Antibody mutants against a GntR family regulator

The target is a GntR family regulatory protein from Micromonospora, possibly a single domain of it. The site spans a helix, the strand that follows it and nearby loops. The binder is an antibody Fv, made of VH and VL chains.

Target sequence: MPRVSDRQRIAQDIRDKISSGEYAPGDKLPSLREMIAQYGVSAEPVRSALLILQAEGLIEGHQGKGTYVTPRPEHR

Starting binder: VH: QVQLVQSGAEVKKPGASVKVSCKASGYTFTDSIINWVRQATGQGLEWMGWMLPAIGYTGYAQKFQGRVTMTRNTSISTAYMELSSLRSEDTAVYYCARKSIYISPDGPNGMDVWGQGTTVTVSS VL: QSVLTQPPSVSAAPGQKVTISCSGSSSNIGSRYVYWYQQLPGTAPKLLIYSNNKRPSGIPDRFSGSKSGTSATLGITGLQTGDEADYYCGTHPEDPSYLWVFGGGTKLTVL

The predicted pose of the binder on its target:
């Protein structure tokens, strides 16, 4: 069972970085392995946080390629 | 082929609960977000919430907080929506809809597969 | 707040062109993908446009999507009687209090 506080903390940190522009639209996020090291947690809280952010429409996963901040809408 | 098949029509009395099922086939159930959307006769689409089959995490529209529960059984690729304390205003068609978590190069990333709808009638 | 406004109805003759607007804010349409759904009478909604302007397989190119600022537009050319339906815009707002919103819907009548 993933710890709710760890996945919530990680999800909020990533939301804050997207909001501040540290993670810009279209940017590739750090890999799962890099995030595990960055947050000092196991893989499950990180994966759960990323799934939540995908459900919220803030990031999108490209199977086999990684995870990206949702691109900003273009002109027209 | 990708499809979502919902349980049949329900007639309920005020104060009862209803549980609608939504069985997925033709894709990996845990690679999606299941949305629940309802529509009263002559009205627009009303989003109720979503559920992540992989971890069971949910997000509910504020209007339904405390009355709705969205669950799943991943071994049979089935999502459920339960609405309690039913009122006549809950009479509607209830839809489940899939949104993919992973964006394929060639595929859509919206609610691209919808169930056929389940009519729930609340009357005395 | 993340309220998407659509005209309640639009109409045009077969063969003509129509547009349906969806007005929002910088925290929804201005910063997020916009989606359009078609609902034919008596049927479930169908994804018509995703990611602002992309069409799923099987949607003819006479349906188009665009957006400018905080407003999105669905365009339909060469109107057919079979296009008579309700059309909804939708998006994932930035505000975490709103996980998804639909516009109020637009009834298209083909006269």
């Amino acid at each position: 069972m993933p710890r709710v506080s760890d996945r919530q903390r990680i999800a909020q940190d990533i939301r804050d970085k997207i909001s501040s522009g540290e993670y810009a639209p279209g940017d590739k996020l750090p890999s799962l392995r890099e995030m595990i090291a960055q947050y000092g947690v196991s893989a499950e809280p990180v994966r759960s946080a990323l799934l939540i952010l995908q459900a919220e429409g803030l990031i999108e996963g490209h199977q086999g390629k990684g995870t990206y901040v949702t691109p900003r809408p273009e002109h027209r | 082929q990708v499809q979502l098949v919902q349980s049949g029509a329900e007639v309920k009395k005020p104060g009862a609960s209803v549980k609608v099922s939504c069985k997925a086939s033709g894709y990996t159930f845990t690679d999606s977000i299941i949305n629940w959307v309802r529509q009263a006769t002559g009205q627009g689409l009303e989003w109720m919430g979503w559920m992540l089959p992989a971890i069971g995490y949910t997000g509910y529209a504020q209007k339904f907080q405390g009355r709705v529960t969205m669950t799943r059984n991943t071994s049979i690729s089935t999502a459920y929506m339960e609405l309690s304390s039913l009122r006549s205003e809950d009479t509607a068609v209830y839809y489940c809809a899939r949104k993919s978590i992973y964006i394929s190069p060639d595929g859509p990333n919206g609610m691209d597969v919808w169930g056929q709808g389940t009519t729930v009638t609340v009357s005395s | 707040q993340s309220v998407l406004t659509q005209p309640p109805s639009v109409s045009a003759a077969p063969g003509q062109k129509v547009t349906i607007s969806c007005s929002g804010s910088s925290s929804n349409i201005g910063s997020r993908y916009v989606y359009w759904y078609q609902q034919l009478p008596g049927t479930a909604p169908k994804l018509l446009i995703y990611s602002n302007n992309k069409r799923p397989s099987g949607i003819p190119d006479r349906f188009s999507g665009s957006k400018s600022g905080t407003s999105a537009t669905l365009g339909i050319t060469g109107l057919q009687t079979g296009d008579e339906a309700d059309y909804y815009c939708g998006t994932h707002p930035e505000d975490p209090s709103y996980l998804w919103v639909f516009g109020g819907g637009t009834k298209l009548t083909v006269l």

All structures and binding changes here come from a computational model of the interface, not from measurement. Numbering is sequential along each chain, and binder residues are marked VH or VL. Each mutant is made from and compared with the parent, the best design so far.

VH Ala54 only grazes target Leu51, as VH Tyr102 does target Gly61. Is the antibody a worse binder after VH Ala54Ile and VH Tyr102Gln?

Prediction: Yes, it is expected to bind worse, and the parent stays. The mutant has no reliable modelled pose, so contacts cannot show which mutation is responsible.

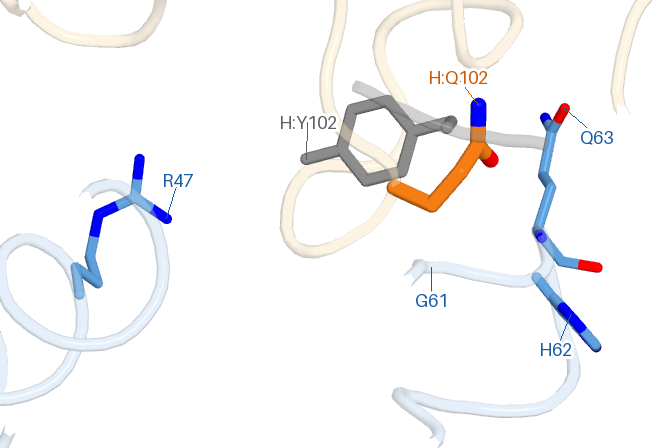
VH Tyr102Gln is shown with the old side chain gray, the new one orange, and target Arg47, Gly61, His62 and Gln63 blue. In every panel, a dashed line is a polar contact in that particular model; only those that persist from model to model count as bonds in the text.

VH Tyr57 rests against target Ile52, and VH Ile101 against target Leu51 and Gln54. Might a mutant with VH Tyr57Trp and VH Ile101Thr bind more poorly?

Prediction: Yes, poorer binding is expected, and neither mutation is kept. The pose is uncertain. A bulkier ring may fit the helix badly, or the small, polar threonine may cover it less well.

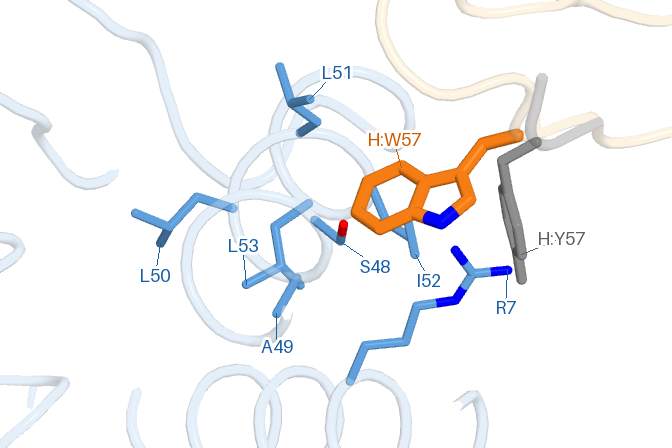
VH Tyr57Trp is laid onto the parent's pose, near target Arg7 and Ser48 through Leu53.

VL Glu94, in CDR-L3, forms a salt bridge with target Arg72. What would VL Glu94Asn do to binding strength, if anything?

Prediction: Probably nothing, so the parent stays. Asparagine makes no lasting target contact, which suggests that the bridge is worth little, as is common for charge pairs exposed to water.

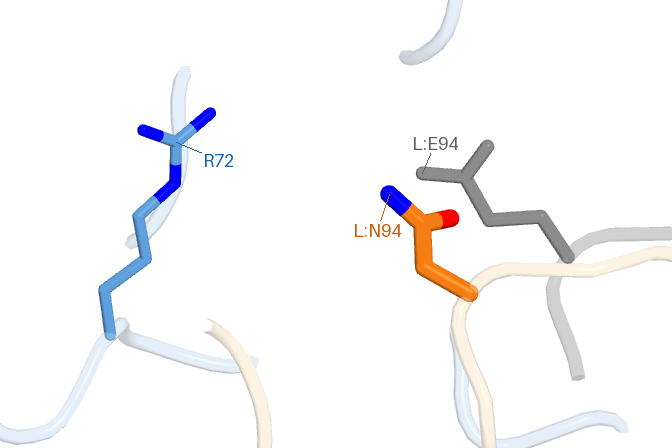
VL Glu94Asn is shown with target Arg72.

VH Ile103, in CDR-H3, lies against target Glu60 and shares a backbone hydrogen bond with target Gly61. Does VH Ile103Leu help, hurt or make no difference?

Prediction: It hurts modelled binding and is dropped. No dependable pose emerges. Isoleucine branches next to the backbone and favors an extended conformation, so it may pair with the target strand better than leucine does.

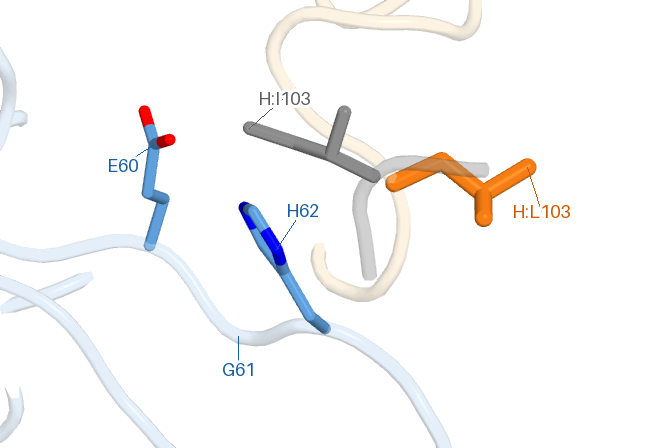
VH Ile103Leu appears beside target Glu60, Gly61 and His62.

VH Leu52, in CDR-H2, sits on the helix at target Leu51, Ile52 and Ala55. Does the VH Leu52Ile mutant outperform the parent at binding?

Prediction: Yes, it is predicted to outperform, and it becomes the parent. Isoleucine touches the same residues, while VH Ile101 loses its packing against target Gln54. These contacts do not explain the gain; the different branching may simply fit this hydrophobic patch better.

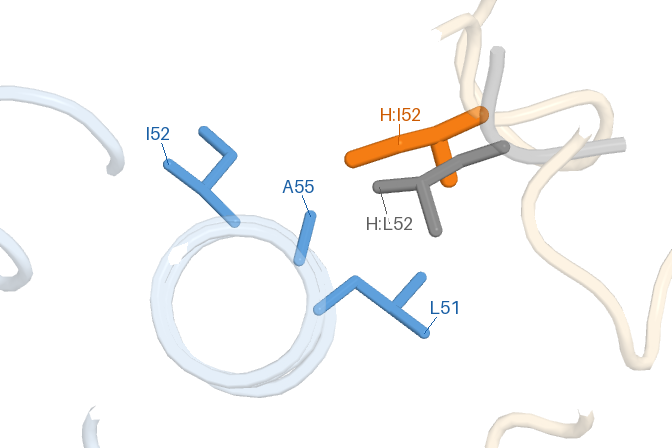
VH Leu52Ile is shown with target Leu51, Ile52 and Ala55.

VH Ile55 leans on target Ser48 and Ile52. How does VH Ile55Lys change binding?

Prediction: It sharply erodes computed binding and is not kept. Lysine trades that packing for a salt bridge with target Glu44. VH Ile33 gains contact with target Gln54, and VH Tyr57 reaches target Arg7 and hydrogen bonds to target Ser48. These additions apparently cannot replace a hydrophobic side chain on the helix.

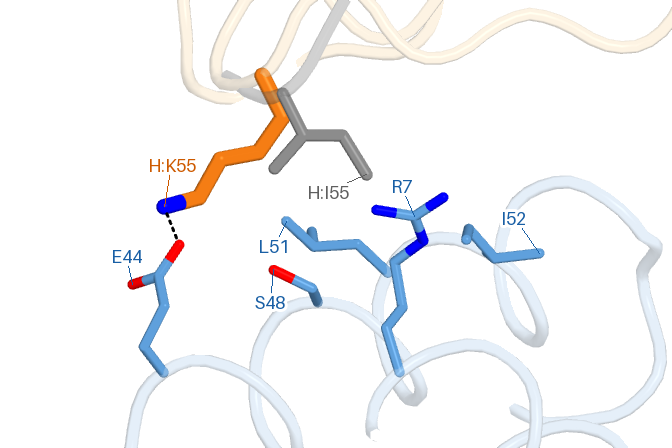
VH Ile55Lys appears among target Arg7, Glu44, Ser48, Leu51 and Ile52.

Neither VH Pro108 in CDR-H3 nor VL Trp100 in CDR-L3 touches the target consistently. Is binding worse after VH Pro108Asn and VL Trp100Tyr?

Prediction: No, it is modelled as better, and both mutations join the parent. The new residues make no steady target contact either, but VH Ser104 now meets target Gln63. One or both may act indirectly, by changing how CDR-H3 sits.

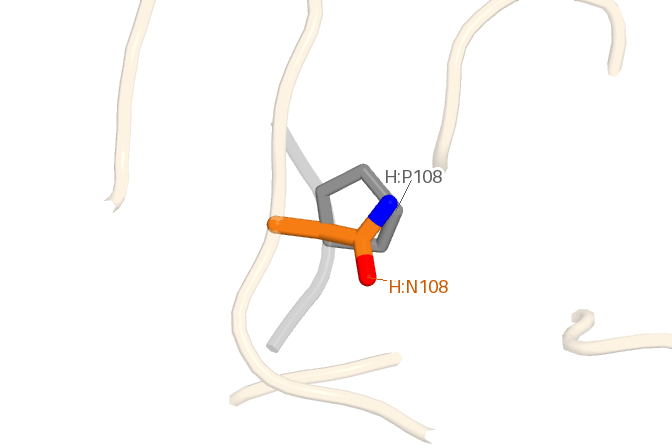
VH Pro108Asn is shown with no target residue near enough to draw.

VH Ile33, in CDR-H1, presses against target Ala55. Might VH Ile33Leu be expected to weaken binding?

Prediction: Yes, much poorer binding is expected, so isoleucine stays. The mutant cannot be placed with confidence. Since both side chains are hydrophobic and equal in size, shape probably matters beside this small target residue.

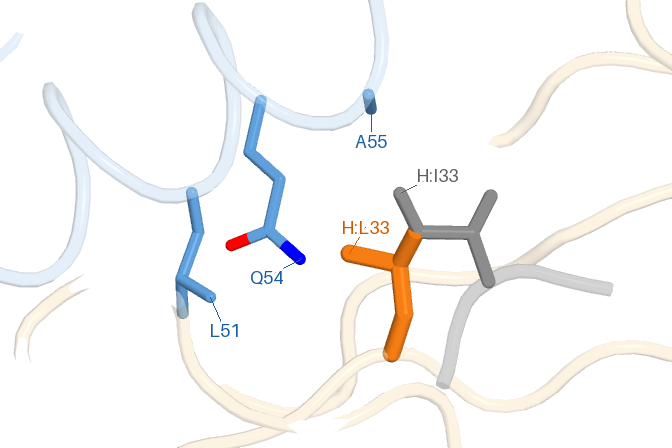
VH Ile33Leu appears with target Leu51, Gln54 and Ala55.

VH Ile52 covers target Leu51, Ile52 and Ala55. VL Tyr33 lies against target Glu60, Thr70 and Pro71, and hydrogen bonds to that glutamate and the backbone of target Arg72. What would VH Ile52Thr with VL Tyr33Phe do to binding?

Prediction: Probably weaken it greatly, and the parent stands. There is no trustworthy pose. Threonine offers less hydrophobic surface and phenylalanine lacks the hydrogen-bonding hydroxyl, so either could be at fault.

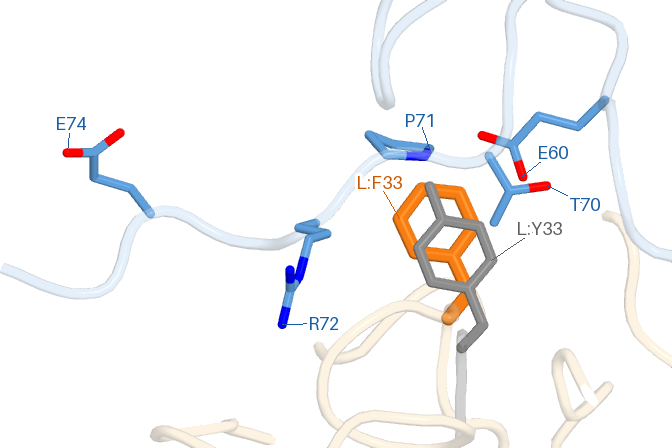
VL Tyr33Phe is shown with target Glu60, Thr70, Pro71, Arg72 and Glu74.

VH Ala54 just brushes target Leu51, and VH Gly56 has no stable target contact. Are VH Ala54Ile and VH Gly56Asp together helpful, harmful or neutral?

Prediction: Very harmful to computed binding, and both are dropped. The isoleucine still only brushes target Leu51, and the aspartate scarcely reaches target Arg7. The pose shifts, and VH Ile103 loses its backbone bonds to target Gly61 and Gln63 and its contact with target His62. Altering CDR-H2 thus seems to disturb CDR-H3's hold on the strand.

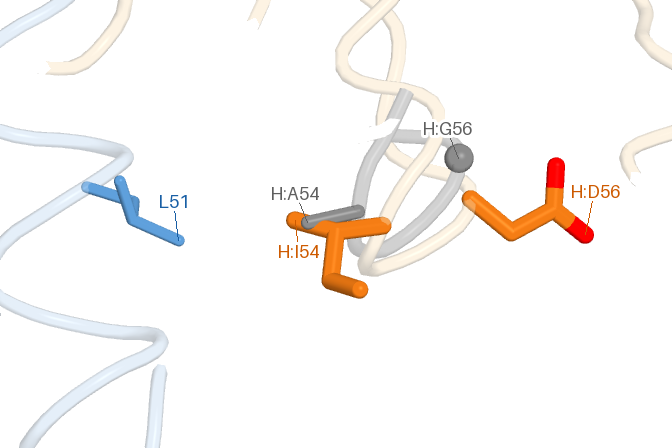
VH Ala54Ile and VH Gly56Asp appear with target Leu51.

VH Ile101 touches target Leu51 and makes a backbone hydrogen bond to target Gln54, while VL His92 meets target Glu56 and Gly57. Does a mutant with VH Ile101Leu and VL His92Phe outperform the parent?

Prediction: No, it is predicted to underperform and is set aside. Those contacts persist, and leucine adds packing against target Gln54, so the contacts leave the loss unexplained.

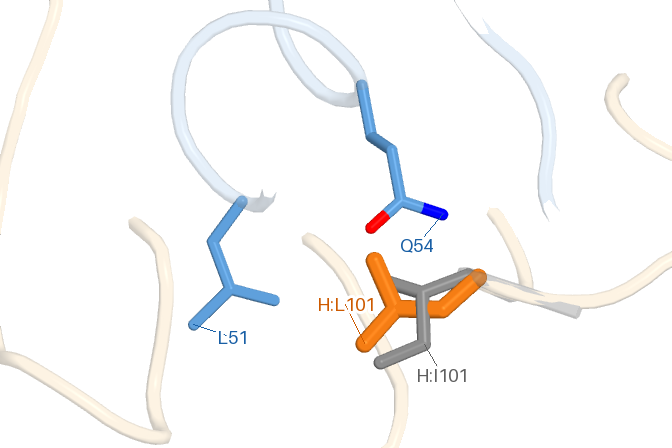
VH Ile101Leu is shown beside target Leu51 and Gln54.

In this parent, VH Ile103 touches target Glu60 and His62 and pairs backbones with target Gly61 and Gln63. VL Tyr33 spans target Glu60 and Thr70 through Arg72. How do VH Ile103Gln and VL Tyr33Lys change binding?

Prediction: They severely erode modelled binding, and neither is kept. Glutamine retains only target Gly61 and His62, and VH Ser104 leaves target Gln63. Lysine forms a salt bridge with target Glu60 and touches target Thr70, but loses the rest of that loop. Thinner contact with the strand, the loop or both is the likely cost.

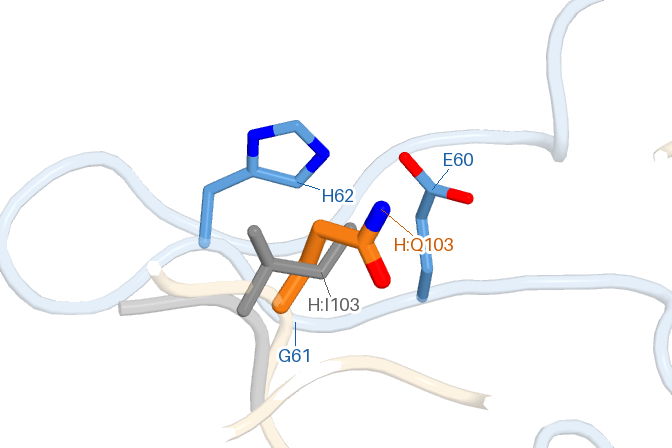
VH Ile103Gln appears with target Glu60, Gly61 and His62.

VH Ile55 still rests on target Ser48 and Ile52. Is the antibody a worse binder after VH Ile55Pro?

Prediction: Yes, it is expected to bind far worse, and the parent stays. No convincing pose results. Proline probably gives up isoleucine's packing on the helix, as lysine does, and may also distort CDR-H2.

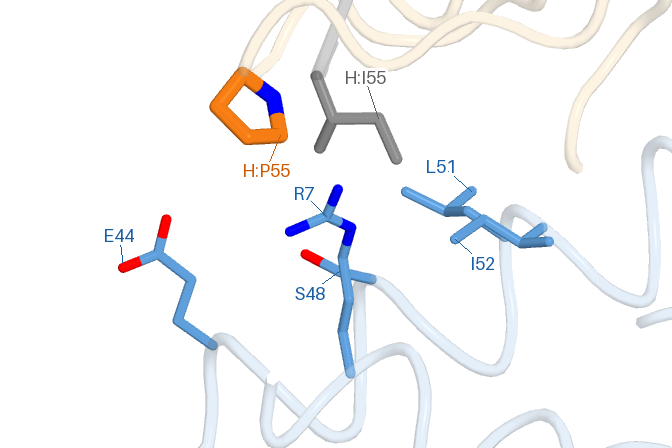
VH Ile55Pro is shown among target Arg7, Glu44, Ser48, Leu51 and Ile52.

VH Ile52 contacts target Leu51, Ile52 and Ala55, whereas VL Tyr98 has no regular target partner. Might VH Ile52Leu with VL Tyr98Trp bind more poorly?

Prediction: Yes, far poorer binding is expected, and the pair is dropped. Leucine keeps the same partners, tryptophan reaches target Glu56, and VL Arg32 hydrogen bonds to the backbone of target Gly57. Nothing in these contacts accounts for the decline.

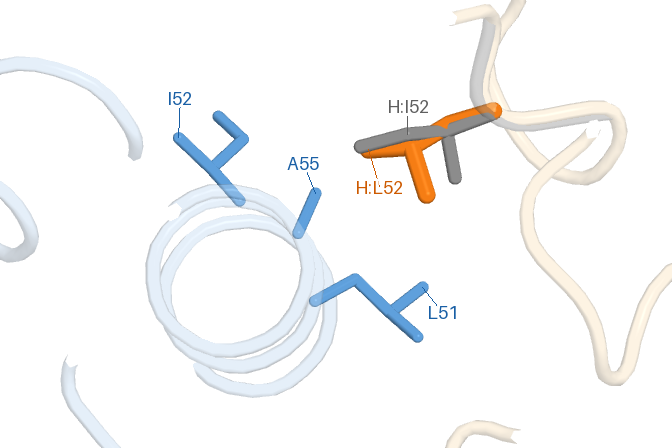
VH Ile52Leu in the double mutant appears with target Leu51, Ile52 and Ala55.

With VH Ile52 on that same helical patch, what would VH Ile52Leu alone do to binding?

Prediction: Probably weaken it greatly, so isoleucine stays. Leucine again touches the same residues. VH Tyr102 gains contact with target Gln63, while VH Ile103 loses its backbone bond to that residue. This mutation is enough for a large predicted loss without VL Tyr98Trp, perhaps because the fit on the helix affects alignment with the strand.

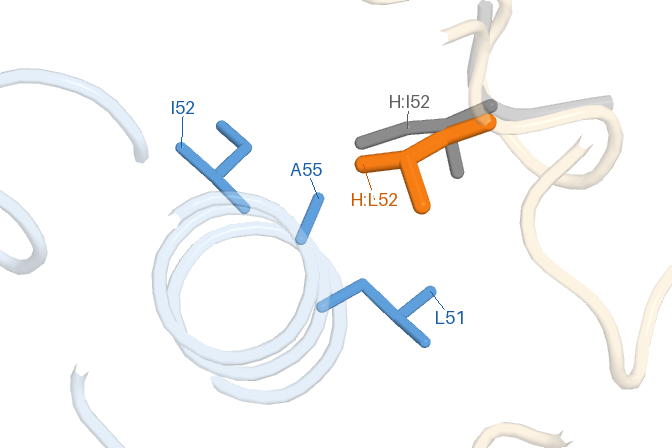
VH Ile52Leu alone is shown with target Leu51, Ile52 and Ala55.

In this parent, neither VL Pro93 nor VL Glu94 holds a steady target contact. Do VL Pro93Ser and VL Glu94Asn help, hurt or leave binding as it is?

Prediction: They help computed binding greatly, and both are kept. Neither new residue engages the target steadily, but VL Arg32 now hydrogen bonds to the backbone of target Glu56 and lies against target Leu58. VH Ser104 loses target Gln63. Replacing proline may let the VL loops settle differently, but serine cannot take sole credit, since the neutral result for VL Glu94Asn comes from a different parent.

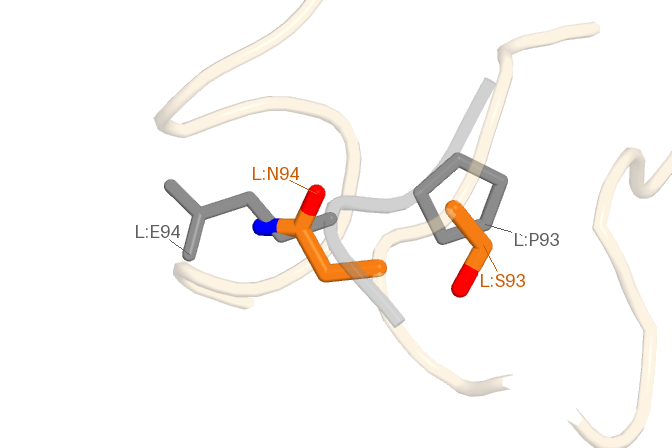
VL Pro93Ser and VL Glu94Asn are shown with no target residue near enough to draw.

The best design carries VH Leu52Ile, VH Pro108Asn, VL Pro93Ser, VL Glu94Asn and VL Trp100Tyr. It is predicted to bind far better than the start, with a confidently modelled interface.

Final binder: VH: QVQLVQSGAEVKKPGASVKVSCKASGYTFTDSIINWVRQATGQGLEWMGWMIPAIGYTGYAQKFQGRVTMTRNTSISTAYMELSSLRSEDTAVYYCARKSIYISPDGNNGMDVWGQGTTVTVSS VL: QSVLTQPPSVSAAPGQKVTISCSGSSSNIGSRYVYWYQQLPGTAPKLLIYSNNKRPSGIPDRFSGSKSGTSATLGITGLQTGDEADYYCGTHSNDPSYLYVFGGGTKLTVL

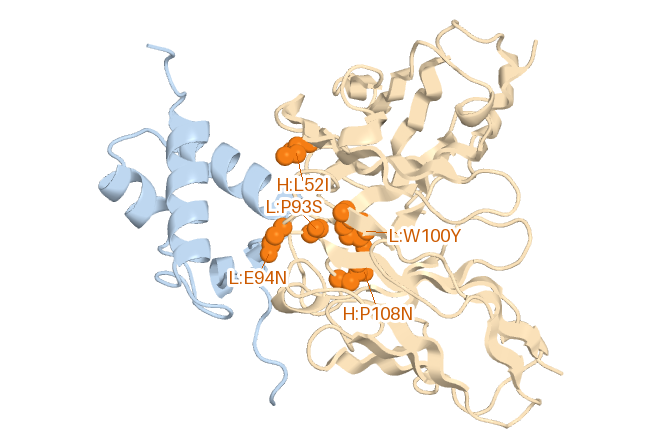
The final complex shows the target pale blue, the binder pale orange and side chains that differ from the start as orange spheres.

What does this target want from a binder? The predictions favor hydrophobic side chains of a particular shape on the helix around target Leu51, Ile52 and Ala55. Single mutations support isoleucine at VH 33, 52 and 55, with VH Trp50, VH Tyr57 and VH Ile101 completing the patch.

Along the strand, they favor VH Ile103, whose backbone pairs with target Gly61 and Gln63. VL Tyr33 offers a ring and a hydroxyl between target Glu60 and the nearby loop, though its support comes only from double mutants. Away from direct contact, they favor VH Asn108 with VL Tyr100, and VL Ser93 with VL Asn94, pairs that each replace a loop proline.

The predictions argue against treating leucine as equivalent to isoleucine at VH 33, 52 or 103, placing lysine or proline at VH 55, and combining VH Ala54Ile with VH Gly56Asp. They favor preserving helix packing and strand pairing over trading either for a salt bridge.